User: The target is the ribonuclease P protein component from Candidatus Aeolococcaceae.

Target sequence: MIRRHRLSGRRRFAAVRTAGFRASSGSVRSQLAGNGLDVARVGFALVGLRSAVRRNLLRRRLREAVRPLLGGLAGYDVVLVAGIEALELPFCALREAVEKATNRTVERSRRAPAGSTADNGPMTTSAGLGR

Starting nanobody, numbered sequentially along the chain: EVQLVESGGGLVRAGGSLRLSCAASLRTSSSDDVNMGWFRQDPGKEREFVAAINWDDGSTSYPDSVKGRFTISKDNARNAVYLQMNNLKPEDTAVYYCAVSIFNWRTFRYSRYWGQGTQVTVSS

A model of the two together, with the target as the first chain:
């Protein structure tokens, strides 16, 4: 993925994590926040993976999956969050999950009032299995 | 701790159908992102993804090998997920495992749990 589309730096990741709209689809989670630019910047948070080989493989697959979406993500800093279950997907399923998760975060961002920070869904969610 | 109980496996002829069930006992918070799914495994091979569903919004994912033939669904009242498998082929023969992944948005902690598996055998 081209350097100008890479989200880098602890501060930028923290800003997205704190203020970003969030959603998931399957094994992929997306957080995004407006960046005031005309390009997208994308970073990756790989959770529950200790193997450097597996982390690098998953990061590469996520980059490939998001590359065709970059035009539609212009103006956002995006963090994709994924663990081992995303690495278990065939690429076609991973691509679909990335697209759906990012589309949902963009949709949530567009519904927010202008100038607001992220509201990451209803105050109470009843969708959990059990609790 | 999470408990997963699978059922519905068995022997079926090619072209037939089966419905797998997975009952889950989960303790989750409003900050948890819960995904449930089905995987399958031949002896000596790595587990293969079959289907996943997000417990909150119901979004689903499938590989091309089962897309259009298998459908994952959920029942919130029963804390259960199902896999409807239609037009079964001999290559669908495997042990099918239910799995749950729990990601916490607040802590970024991630946990993964597996059932014991149920055998599906498709005869030609």
């Amino acid at each position: 993925m081209i350097r100008r589309h890479r989200l880098s730096g602890r501060r930028r990741f923290a800003a997205v994590r704190t203020a970003g709209f969030r959603a998931s689809s399957g094994s992929v989670r997306s957080q995004l926040a407006g960046n005031g630019l005309d390009v997208a910047r994308v970073g990756f948070a790989l959770v529950g993976l200790r193997s450097a080989v597996r982390r690098n493989l998953l990061r590469r697959r996520l980059r490939e999956a998001v590359r065709p979406l970059l035009g539609g993500l212009a103006g956002y800093d995006v963090v994709l969050v994924a663990g081992i279950e995303a690495l278990e997907l065939p690429f076609c399923a991973l691509r679909e999950a990335v697209e759906k998760a990012t589309n949902r975060t963009v949709e949530r961002s567009r519904r927010a009032p202008a100038g607001s920070t992220a509201d990451n869904g209803p105050m109470t969610t009843s969708a959990g299995l059990g609790r | 701790e999470v408990q997963l109980v699978e059922s519905g496996g068995g022997l079926v002829r090619a072209g037939g159908s089966l419905r797998l069930s997975c009952a889950a006992s989960l303790r989750t918070s409003s900050s948890d992102d819960v995904n449930m799914g089905w995987f399958r495994q031949d002896p000596g091979k790595e587990r293969e993804f079959v289907a996943a569903i997000n417990w909150d919004d119901g979004s689903t994912s499938y590989p091309d090998s089962v897309k259009g033939r298998f459908t994952i669904s959920k029942d919130n009242a029963r804390n259960a997920v199902y896999l409807q498998m239609n037009n079964l082929k001999p290559e669908d023969t495997a042990v099918y495992y239910c799995a749950v992944s729990i990601f916490n948005w607040r802590t970024f902690r991630y946990s993964r749990y597996w059932g014991q598996g149920t055998q599906v055998t498709v005869s030609s």

Model: All the structures and binding effects here come from computation, and none is measured.

User: If we change the binder's Arg112 to Tyr, does it hold onto the target any differently?

Model: Yes, its predicted hold is far weaker. In the template, meaning the best design so far, this CDR3 arginine lies against target Glu85 and forms a salt bridge with Glu88. The mutant has no reliable pose. Losing a positive charge beside these acidic residues is a plausible cause.

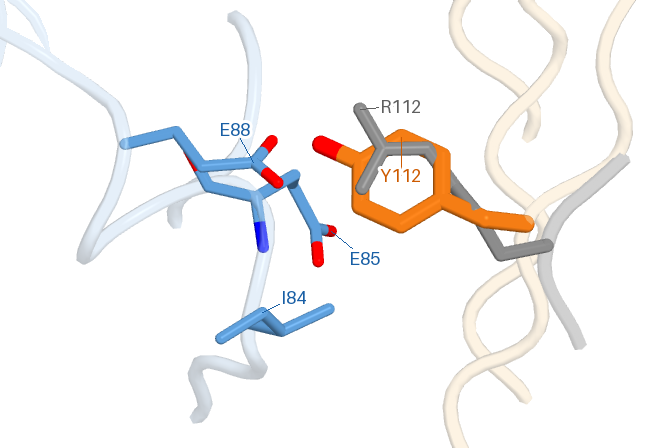
Arg112 to Tyr, overlaid on the template's pose near target Ile84, Glu85 and Glu88, with the old side chain gray, the new one orange and target residues blue. The close-ups each come from a single predicted structure, whose polar contacts are dashed; the text counts only contacts that most of the models share.

User: What's the likely effect of Asp56 to Trp?

Model: Likely a large loss in binding. Asp56, in CDR2, has no lasting contact with the target, yet the tryptophan mutant cannot be placed with confidence. The contacts don't explain this.

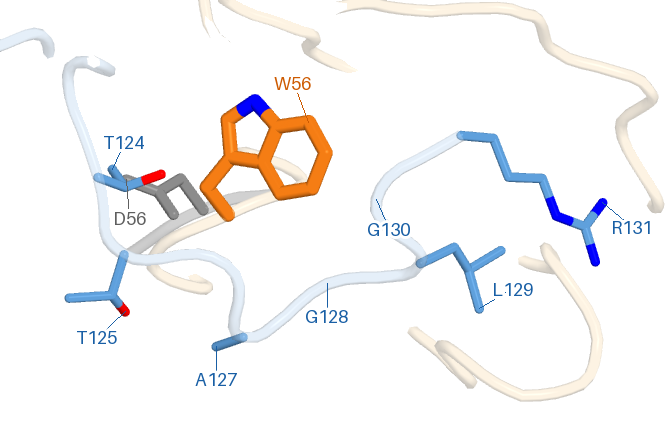
Asp56 to Trp, with target Thr124, Thr125 and Leu129.

User: How should Ser101 to Asn rank against the template?

Model: Far below it in predicted binding. This CDR3 serine only grazes target Glu85, and with asparagine no dependable pose emerges. There may be room here for only a small side chain.

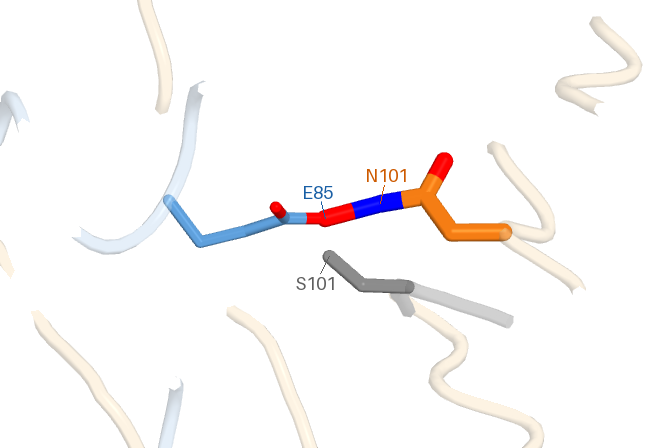
Ser101 to Asn, with target Glu85.

User: Quick check on Phe103 to Ile: gain, loss, or wash?

Model: A large predicted loss. The CDR3 phenylalanine rests on Arg29, Val47 and Val81 in the target's strands, while isoleucine reaches only Val47. Binder Asp33 and Phe108 pick up packing on target Arg29 and Val47, respectively. However, binder Phe49 leaves target Pro90, Trp105 leaves target Gln31, and Arg106 loses its backbone hydrogen bond to target Arg17. A shorter, branched side chain apparently cannot span the patch as the ring does.

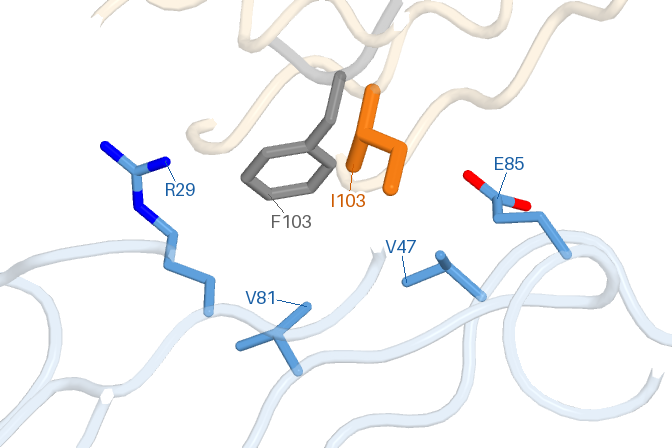
Phe103 to Ile, with target Arg29, Val47, Val81 and Glu85.

User: Does Phe103 to Tyr change the binder's hold?

Model: Yes, it is predicted to weaken sharply. The ring that covers target Arg29, Val47 and Val81 remains, but the mutant has no trustworthy pose. The added hydroxyl may be too bulky or too polar beside the valines.

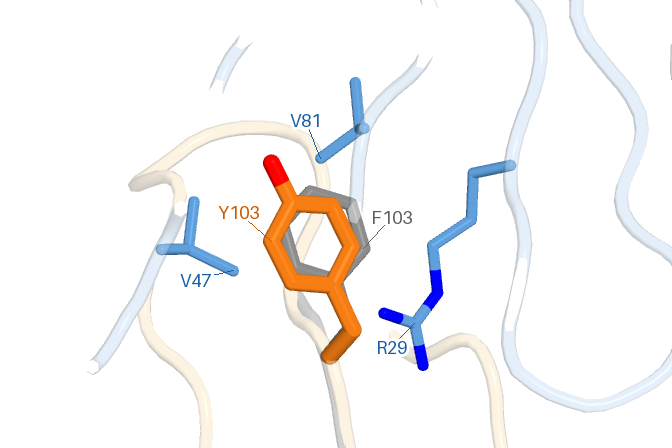
Phe103 to Tyr, overlaid on the template's pose with target Arg29, Val47 and Val81.

User: What should we expect from Trp105 to Arg?

Model: Likely a steep drop in binding. This CDR3 tryptophan lies against target Arg22, Arg29 and Gln31, and the mutant's placement is uncertain. The edit trades a broad ring, well suited to stacking on arginines, for a positive charge that probably repels them.

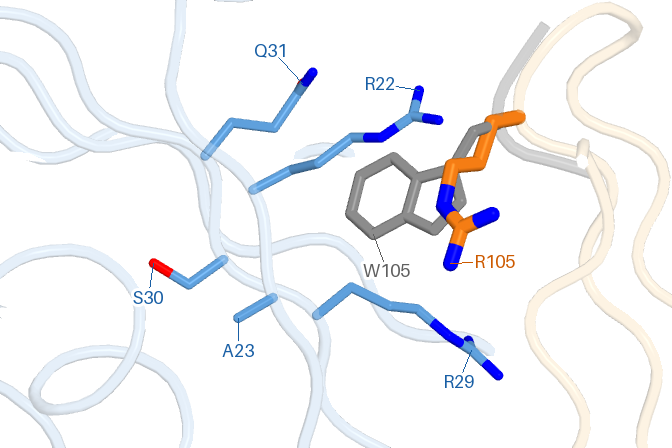
Trp105 to Arg, overlaid on the template's pose with target Arg22, Arg29 and Gln31.

User: Where does Ser59 to Tyr rank?

Model: Far below the template, by prediction. Ser59 in CDR2 just brushes target Ser25 and Gly26, and tyrosine yields no convincing pose. A large ring may crowd that stretch of the target.

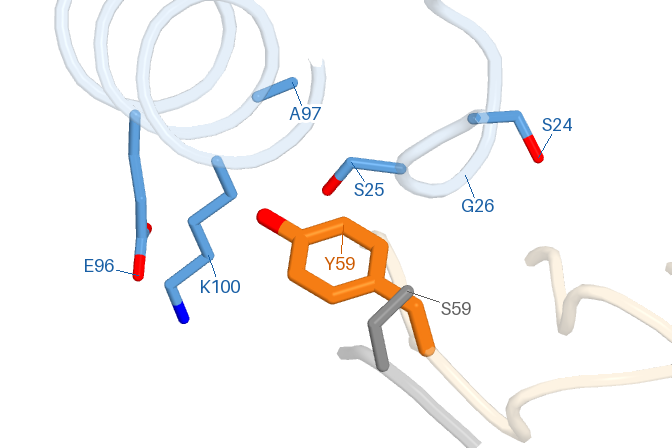
Ser59 to Tyr, with target Ser24, Ser25 and Gly26.

User: Asp56 to Phe: gain, loss, or wash?

Model: A predicted loss, though milder than with tryptophan. Where aspartate has no stable partner, phenylalanine touches Pro122 and Thr125 near the target's C-terminus. The pose shifts, with binder Phe108 reaching target Ala45 and binder Phe49 leaving target Pro90. Both aromatic replacements fare worse, so bulk or the loss of aspartate may unsettle CDR2.

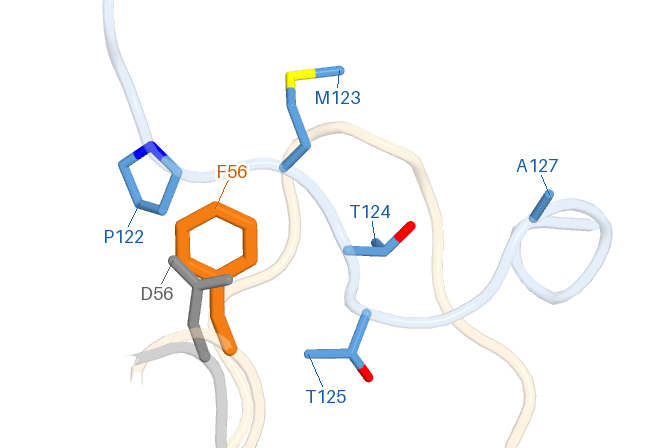
Asp56 to Phe, with target Pro122, Met123 and Thr125.

User: With Trp105 to His, does the binder hold on any differently?

Model: Yes, its expected hold is much weaker, and no reliable pose remains. Histidine's smaller, more polar ring probably cannot cover target Arg22, Arg29 and Gln31. Taken with the arginine mutant, this suggests that tryptophan's broad face matters.

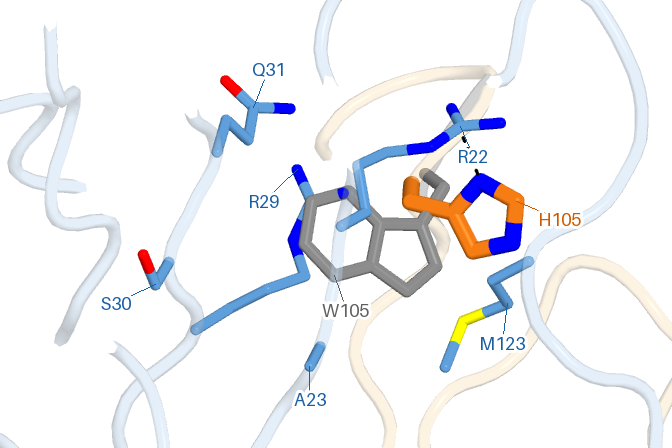
Trp105 to His, with target Arg22, Arg29 and Gln31.

User: What's the likely effect of Ser101 to Leu?

Model: Likely a large loss in binding. Leucine presses against target Glu85, which serine hardly reaches, and the pose moves. Binder Ser30 gains a backbone hydrogen bond to target Arg22, Glu46 a salt bridge to target Arg54, and Phe49 packing on target Glu85. But binder Asp33 and Asn35 lose their hydrogen bonds to target Ser24 and Gly26, and binder Phe39 leaves target Glu88. As with asparagine, the extra size seems to be the trouble.

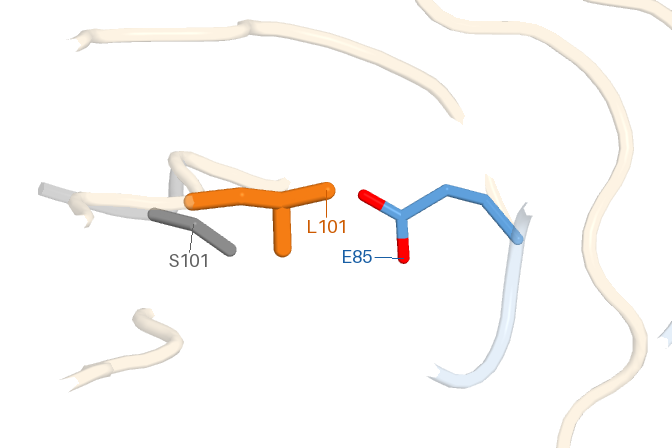
Ser101 to Leu, with target Glu85 and the old binder overlaid on the new pose.

User: How should Leu26 to Phe rank against the template?

Model: About level in predicted binding. Neither side chain at this CDR1 position makes a persistent contact with the target, and the template stays as it is.

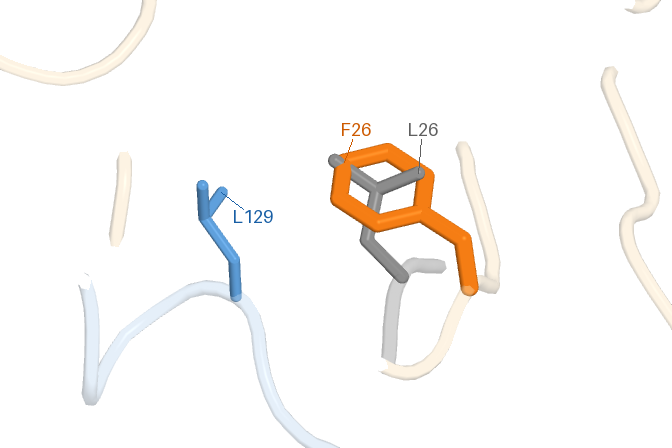
Leu26 to Phe, with target Leu129.

User: And Leu26 to Tyr: gain, loss, or wash?

Model: A predicted gain, and this mutant becomes the template. Unlike leucine, tyrosine settles against Leu129 near the target's C-terminus. Binder Asn79 also meets that leucine, and binder Arg112 gains packing on target Ile84. Since phenylalanine makes no difference, the hydroxyl seems to matter, although no hydrogen bond appears to explain why.

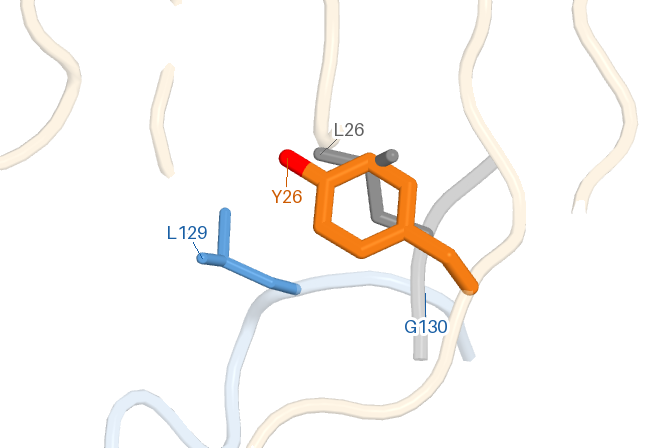
Leu26 to Tyr, with target Leu129 and Gly130.

User: If we swap Asn35 to Asp, does the hold change?

Model: Yes, the binder is predicted to hold on better, and the edit joins Tyr26 in the template. This CDR1 residue exchanges a hydrogen bond to the backbone of target Gly26 for a salt bridge with target Arg29. The pose shifts, bringing binder Phe49 onto target Glu85, Asp57 into a hydrogen bond with target Ser24, and Ser59 onto target Ser25. Binder Tyr26 lets go of target Leu129, Asp33 loses its hydrogen bond to target Ser24, and Phe39 leaves target Glu88. The likely benefit is a complementary charge beside Arg29 with almost no change in size.

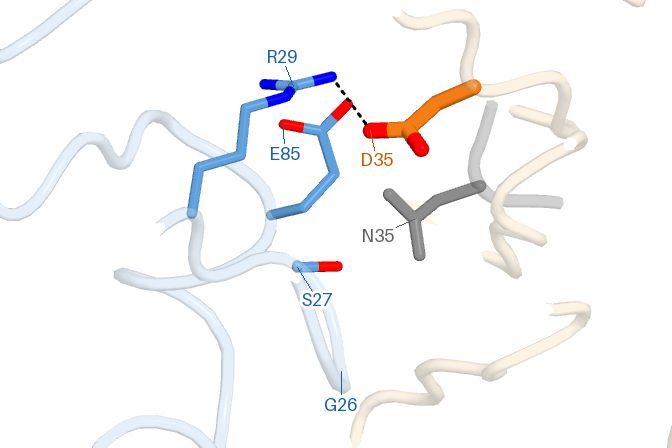
Asn35 to Asp, with target Gly26, Ser27 and Arg29.

User: What should we expect from Tyr110 to Phe?

Model: Likely a gain in binding, and the edit is carried into the template. Both rings at this CDR3 position rest on target Val47 and Gly48, so the contacts alone don't explain it. The tyrosine's hydrogen bond to target Glu85 in the starting design is already absent by this stage. Removing a possibly unpaired hydroxyl may suit this nonpolar spot.

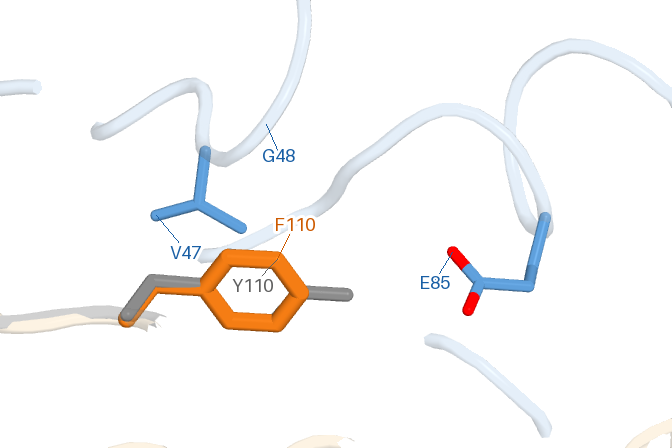
Tyr110 to Phe, with target Val47, Gly48 and Glu85.

User: Where does Phe103 to Gln rank?

Model: Far below the template in predicted binding. Phenylalanine still covers target Arg29, Val47 and Val81, whereas glutamine gives no credible pose. A flexible, polar amide is probably a poor match for the valines. With isoleucine and tyrosine also faring badly, the site seems to need both the ring's shape and its nonpolar character.

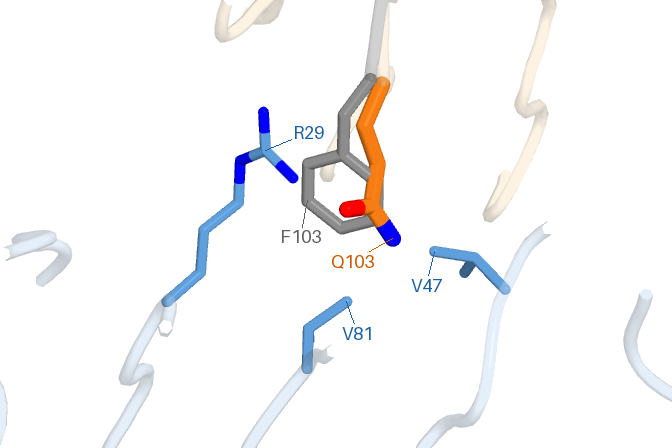
Phe103 to Gln, overlaid on the template's pose with target Arg29, Val47 and Val81.

User: Which design is best overall?

Model: The one combining Leu26 to Tyr, Asn35 to Asp and Tyr110 to Phe. It is predicted to bind far better than the start, and its interface is modelled with confidence.

Its sequence is: EVQLVESGGGLVRAGGSLRLSCAASYRTSSSDDVDMGWFRQDPGKEREFVAAINWDDGSTSYPDSVKGRFTISKDNARNAVYLQMNNLKPEDTAVYYCAVSIFNWRTFRFSRYWGQGTQVTVSS

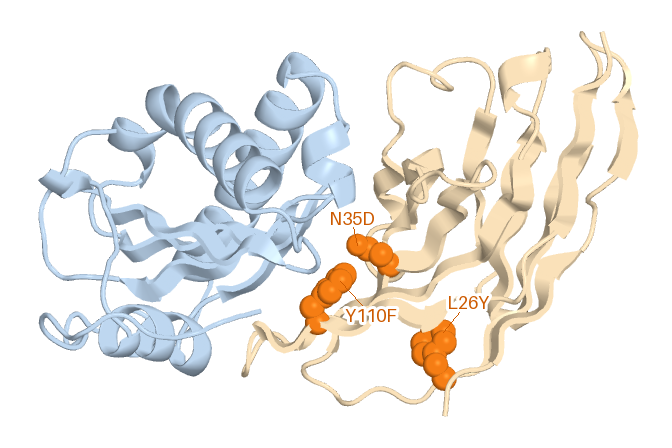
The whole final complex, with the target pale blue, the binder pale orange and the side chains that differ from the start as orange spheres.

User: What does this target want from a binder?

Model: The predictions favor an aromatic CDR3 spread over the target's strands. Binder Phe103 covers target Arg29, Val47 and Val81, Trp105 lies across target Arg22, Arg29 and Gln31, and Phe110 rests on target Val47 and Gly48. Binder Phe108 adds packing on target Arg17, Ala45, Val79 and Val81, though no edit tests it.

They also favor matching charges around those rings: binder Asp33 and Asp35 for target Arg29, and binder Arg112 for the acidic helix, where it now pairs with target Glu85. Untested salt bridges join binder Asp57 to target Arg104 and binder Glu46 to target Arg54. Tyrosine is preferred at binder position 26, though its contact with the target does not persist.

On the binder, the predictions argue against larger side chains at Ser59 and Ser101, aromatic rings at Asp56, and replacing Phe103, Trp105 or Arg112. A hydroxyl on the ring at 103 or 110 is also disfavored.